The target is a putative fimbrial usher protein from Citrobacter, or possibly one domain of it.

Target sequence: MFETFSGRNYLVNAVIPGNIAPPVGAIVRDAKGRNQGLVGLHGALYASGVEDNSRLEVRWGSHTNEHCFIQMPDNHHQPVKKIGYTQITAQCVGS

Starting minibinder sequence: SEDQRLIEDAVFIVIKNATRAFKKGKKVTYEDGINEFKEEIEESFDEPVESVEITKLKDGTLRFIVKFKSGKVVAVSIPIKYIIKVIKGLLQ

Here is the predicted structure of the unmutated complex.
Amino acid sequence: MFETFSGRNYLVNAVIPGNIAPPVGAIVRDAKGRNQGLVGLHGALYASGVEDNSRLEVRWGSHTNEHCFIQMPDNHHQPVKKIGYTQITAQCVGS
Amino acid sequence: SEDQRLIEDAVFIVIKNATRAFKKGKKVTYEDGINEFKEEIEESFDEPVESVEITKLKDGTLRFIVKFKSGKVVAVSIPIKYIIKVIKGLLQ
């Protein structure tokens, strides 16, 4: 069985302005640069070890228009799941 | 469909977890991956899985067929190129 990181696991339906999704393989990092996950199909973002209120960067290139940011919620009153993901929909904004 | 989306989610979650475990020097086996996949699906569908079949198709896709103990069957196909792209990104 694979280990999960501490923090919360999220499935984020990520939306960029214009109703498009980040591309498959985009990388998700926290403010400290730690790799937190990835983007799969249909804008679905799978992140592990996410701290409450954190801001995640979603990046698919080196140019300034090849990233966006997602503000993660505060769920400190909810137990951390061992299996499964908390599903949310969030906008991924350029700055 | 929503059921197909849930299977896709489980696939990418397992790929993420397996790749990260591999990157940390942990032993990653096919059997561990299948068990994790079943666990993710059972959690998201809230029903037990009877079997999983994975088939590589000639067009470069993997077909996942999940059969539940209820008799429900859900199938998805995912291009292998996307799985490779995700793994490459995680290994960067």

All structures and binding outcomes described here are computed predictions, not experimental measurements.

## Mutant 1: E43Q and V86I

The starting design is the first parent, the running best against which a mutant is compared. Its E43, in helix 2, rests against target I83, and its V86, in helix 3, against target L38. Swapping them for glutamine and isoleucine is predicted to be damaging, so the parent stays. Q43 retains its contact, while I86 reaches target V24 as well as L38. The lost charge or the added bulk could be responsible.

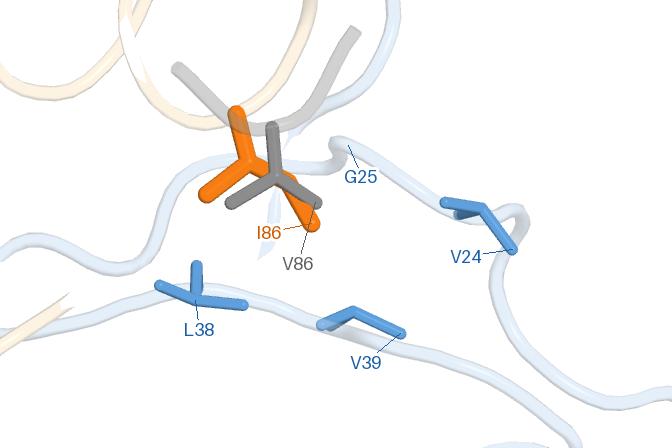
V86I near target V24 and L38, with the old side chain gray, the new one orange and target residues blue. The close-ups each come from a single predicted structure, whose polar contacts are dashed; the text counts only contacts that most of the models share.

## Mutant 2: A18W

Binder A18, in helix 1, has no steady contact with the target. Tryptophan is predicted to be tolerated without benefit and is not retained. It finds no lasting partner either, which suggests that the position has room for bulk but makes no use of it.

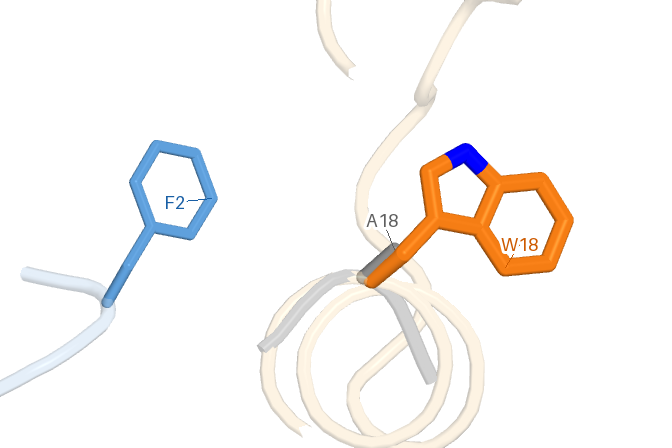
A18W beside target F2.

## Mutant 3: E8M

In helix 1, binder E8 lies against target L41 and hydrogen-bonds to H42. The swap to methionine is predicted to be severely damaging and is discarded. The mutant has no reliable placement on the target. Methionine could cover a leucine but cannot reproduce the carboxylate's hydrogen bond, so that polar link probably matters.

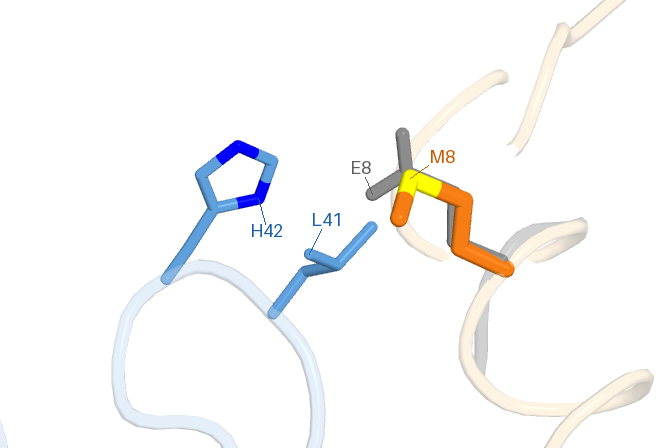
E8M overlaid on the parent's pose, with target L41 and H42.

## Mutant 4: E39L and G89M

Binder E39, in helix 2, grazes target I83, while G89, in helix 3, grazes I27 and N35. Together these swaps are predicted to be highly damaging, and both are dropped. The binding mode becomes uncertain. Methionine may crowd a close approach that glycine allows, although the loss of glutamate could equally be the cause.

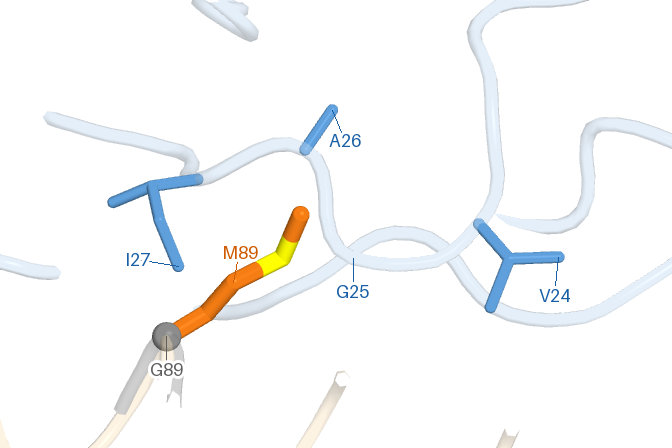
G89M overlaid on the parent's pose, near target G25 and I27.

## Mutant 5: R5K

Binder R5, early in helix 1, makes only glancing contact with target N13 and H42. The predicted effect of lysine is very damaging, and arginine stays. No dependable pose emerges despite the conserved charge. Arginine's flat guanidinium group may matter, but such light contacts do not explain so large a loss.

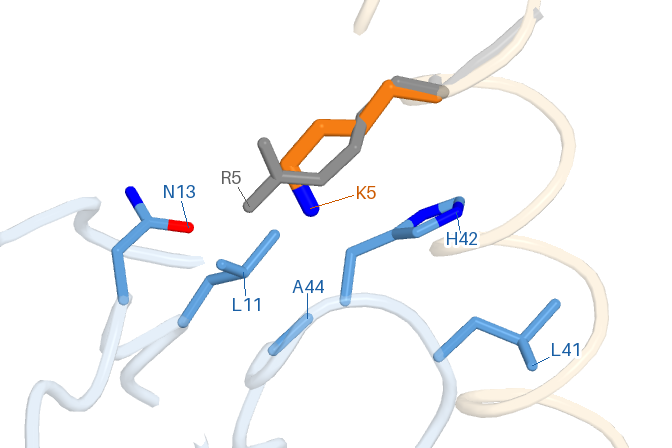
R5K overlaid on the parent's pose, with target N13 and H42.

## Mutant 6: R5Q and E39R

This mutant replaces binder R5, at the edge of target N13 and H42, and E39, at the edge of I83. The pair is predicted to be strongly damaging and is set aside. Its position on the target is unresolved. Losing arginine 5 may suffice, as in mutant 5, so the effect of reversing the charge at 39 remains unknown.

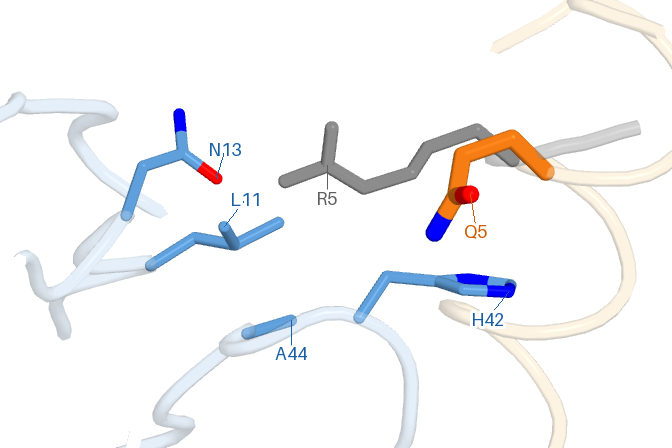
R5Q near target N13 and H42.

## Mutant 7: N17D

Binder N17, in helix 1, brushes target Y85. Aspartate is predicted to be highly advantageous, and this mutant becomes the parent. D17 lightly touches target E3, S48 and Y85, and binder L90 gains a contact with target I27. The new charge might steady neighboring binder K16 or R20 and help seat the helix, though the faint direct contacts do not account for the gain.

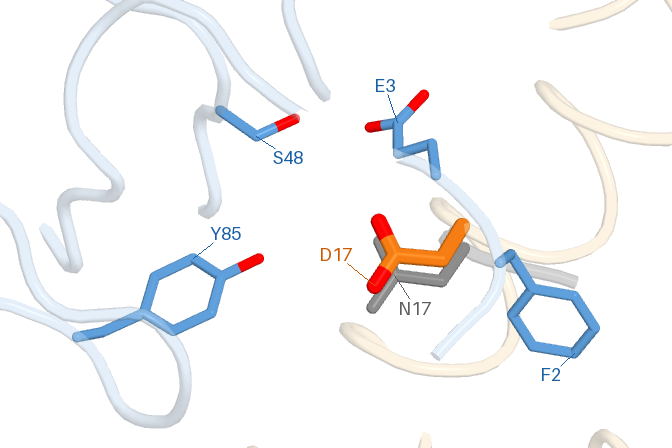
N17D among target E3, S48 and Y85.

## Mutant 8: D9Y

In helix 1, binder D9 sits against target L11 and Y46 and hydrogen-bonds to the latter. Tyrosine is predicted to be severely damaging, leaving the parent in place. No credible docking remains. A short carboxylate probably suits the space beside the target's hydroxyl group, where an aromatic ring would crowd the surface and disrupt the bond.

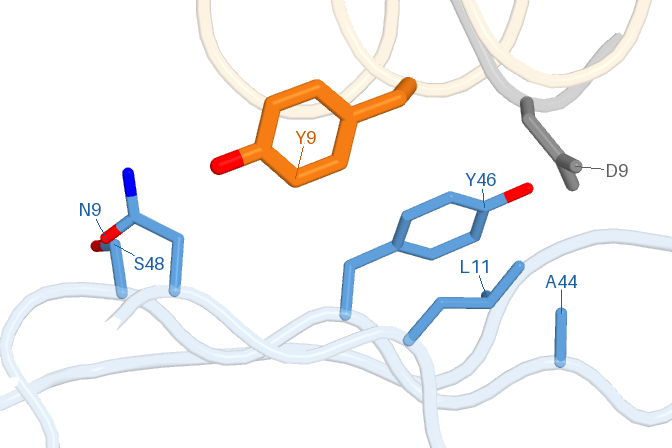
D9Y beside target L11 and Y46.

## Mutant 9: R20N and S44F

In the current parent, R20 of helix 1 forms a salt bridge with target E3 and a hydrogen bond with S48, while S44 of helix 2 has no stable partner. The double swap is predicted to be advantageous and is carried forward. N20 makes no steady contact in this mutant, but F44 settles against target L11. Covering that leucine plausibly outweighs the lost polar links, although neither swap is tested alone.

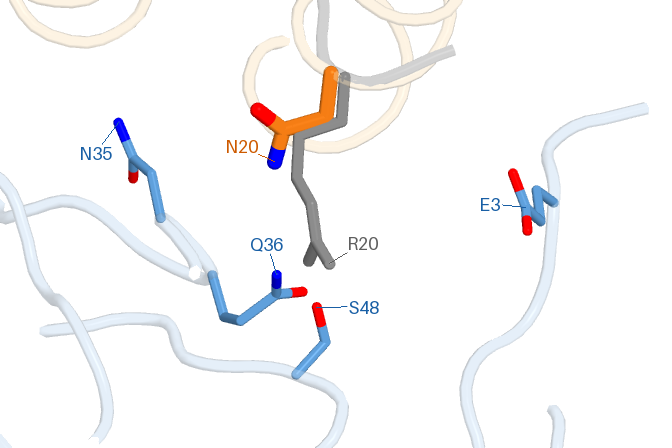
R20N near target E3, Q36 and S48.

## Mutant 10: D17I

Binder D17 now just reaches target S48 and Y85. With isoleucine in its place, the mutant is predicted to suffer severe damage, so aspartate remains. The complex has no well-defined arrangement. Taken with mutant 7, this suggests that a small, preferably acidic side chain suits these hydroxyl-bearing neighbors better than a branched hydrocarbon.

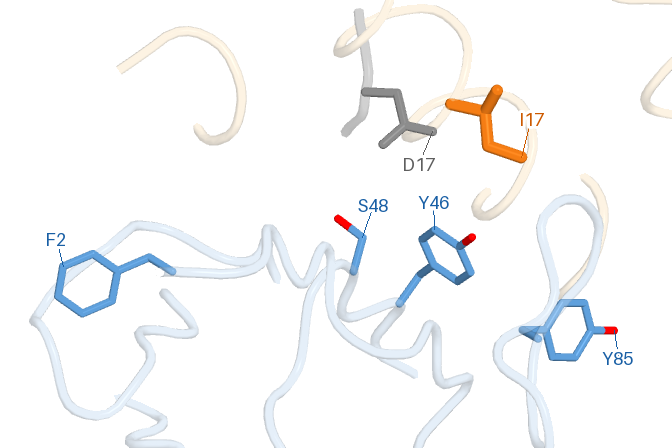
D17I near target S48 and Y85.

## Mutant 11: G89S

Binder G89 skims target G25 and I27 in this parent. Serine is predicted to be tolerated, with no real change, and glycine is kept. S89 lies against both residues and hydrogen-bonds to the backbone of G25. A small side chain apparently fits, but the new bond may only repay the cost of displacing water.

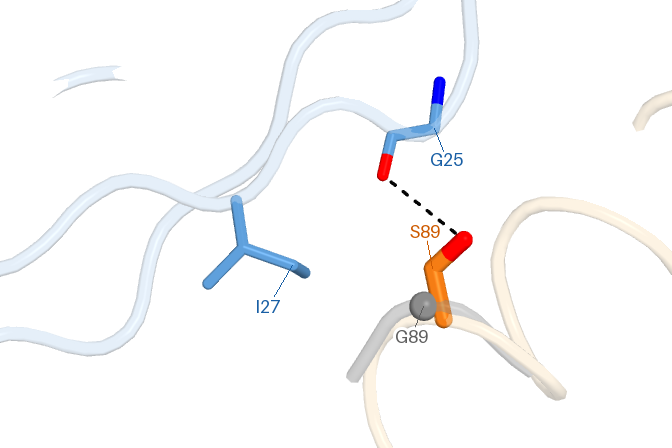
G89S beside target G25 and I27.

## Mutant 12: Y82D and V86A

In helix 3, binder Y82 covers target V24 and L41, and V86 meets L38. Shrinking both is predicted to be advantageous, giving a new parent. D82 still contacts L41 and A86 still contacts L38, while target V24 loses its packing with binder positions 82 and 85. Smaller residues may let the helix sit more comfortably. That would agree with the bulkier I86 of mutant 1, but both comparisons involve a second swap.

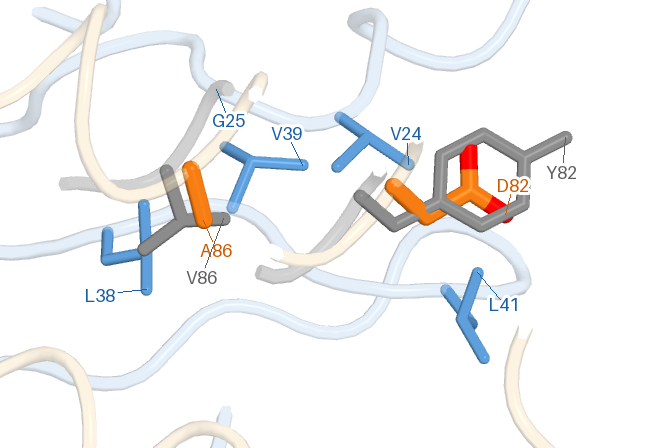
Y82D and V86A near target V24, L38 and L41.

## Mutant 13: D32V and E43L

Both positions lie in binder helix 2, where D32 contacts target F2 and E43 contacts I83 and G84. The hydrophobic replacements are predicted to be highly damaging and are not adopted. The mutant cannot be placed with confidence. Nonpolar neighbors evidently do not guarantee that nonpolar residues will fit. Both mutants lacking E43 fare worse, which hints at a role for its charge without isolating it.

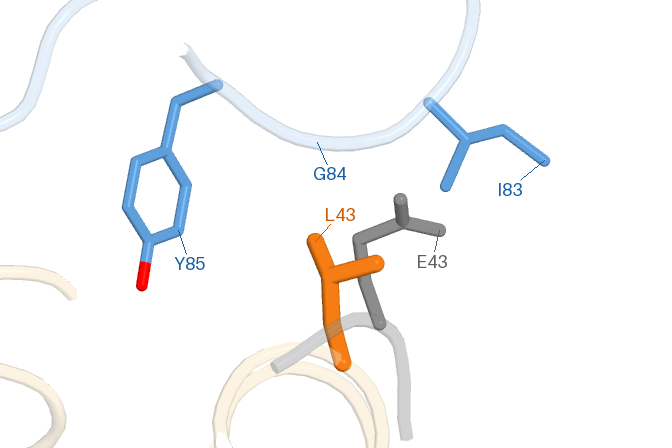
E43L near target I83, G84 and Y85.

## Mutant 14: K23Q and Q92Y

Binder K23, in helix 1, lightly touches target Q36, and the terminal Q92 lightly touches R29. Predicted to be tolerated but neutral, these swaps leave the parent unchanged. Q23 and the backbone of binder L90 both hydrogen-bond to target Q36, while Y92 finds no steady partner. Bonds at this edge probably add little because water can satisfy the same groups.

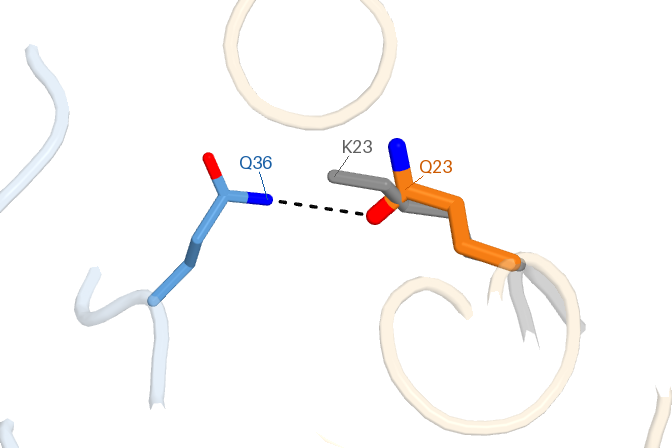
K23Q beside target Q36.

## Mutant 15: I78K and L90T

Binder I78, in strand 3, grazes target L41, whereas L90, in helix 3, nestles against I27, Q36 and L38. The prediction for the pair is severely damaging, and neither is kept. No trustworthy pose results. Threonine may be too short and polar for the leucine's largely hydrophobic patch, or lysine may disturb the binder's own packing.

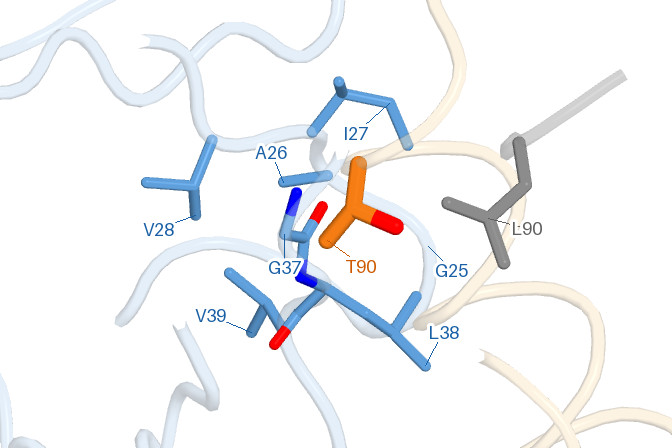
L90T overlaid on the parent's pose, with target I27, G37 and L38.

## Mutant 16: K16M and V28Y

Binder K16, in helix 1, stretches across target G37, L38 and Y46 and hydrogen-bonds to S48 and Y85. V28, in a binder loop, contacts target F2. This combination is predicted to be damaging and is rejected. M16 preserves the packing and touches Y85 but forms neither hydrogen bond, and Y28 loses F2. Added contacts from binder K85 to target V24 and binder Q92 to target I27 apparently cannot offset these losses.

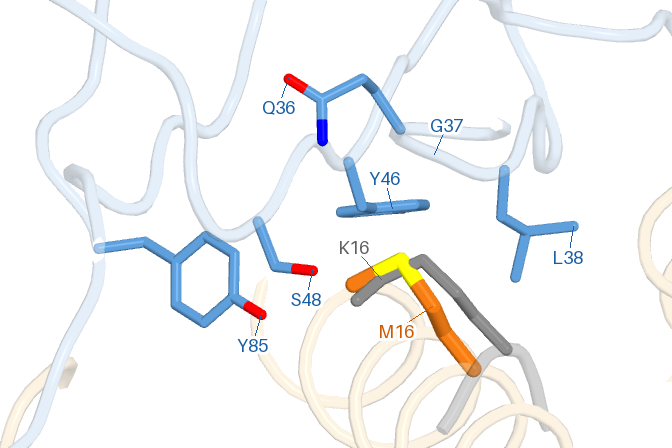
K16M among target L38, Y46, S48 and Y85.

## Mutant 17: F12I and F44N

Binder F12, in helix 1, spans target L38, G40, L41 and Y46, and binder F44 covers target L11. Removing both rings is predicted to be very damaging, so the parent stands. The binding mode is no longer clear. A flat ring probably fills the space over G40 better than branched isoleucine, and asparagine is a poor partner for leucine, but their shares cannot be separated.

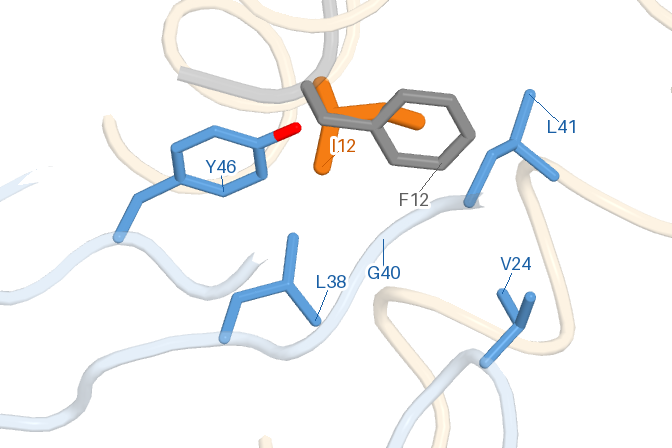
F12I overlaid on the parent's pose, with target L38, G40, L41 and Y46.

## The resulting design

The best design is mutant 12, which carries N17D, R20N, S44F, Y82D and V86A. It is predicted to bind far better than the starting design, with a confidently modelled interface.

Final sequence: SEDQRLIEDAVFIVIKDATNAFKKGKKVTYEDGINEFKEEIEEFFDEPVESVEITKLKDGTLRFIVKFKSGKVVAVSIPIKDIIKAIKGLLQ

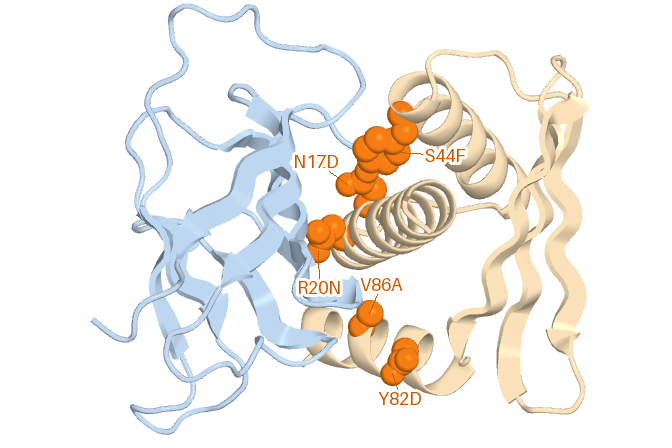
The final complex, with the target pale blue, the binder pale orange and side chains that differ from the start as orange spheres.

## What the target wants from a binder

The predictions favor a helix laid across target L38, G40, L41 and Y46, with an aromatic ring at binder position 12 and polar anchors around it. These are E8 for target H42, the short D9 for Y46, and K16, whose chain packs while its amine reaches S48 and Y85. Single swaps also support arginine at position 5 and aspartate at 17. In the final model, binder D17, A18, A21, V28, D32 and E36 gather around target F2.

On the weaker evidence of paired swaps, the predictions favor F44 against target L11, L90 against I27 and L38, E43 beside I83, and small residues at binder positions 82 and 86. They argue against replacing the polar anchors with hydrophobic or bulky side chains, and against stripping away the large nonpolar contacts. Extra hydrogen bonds at the rim, to target G25 or Q36, bring no predicted gain.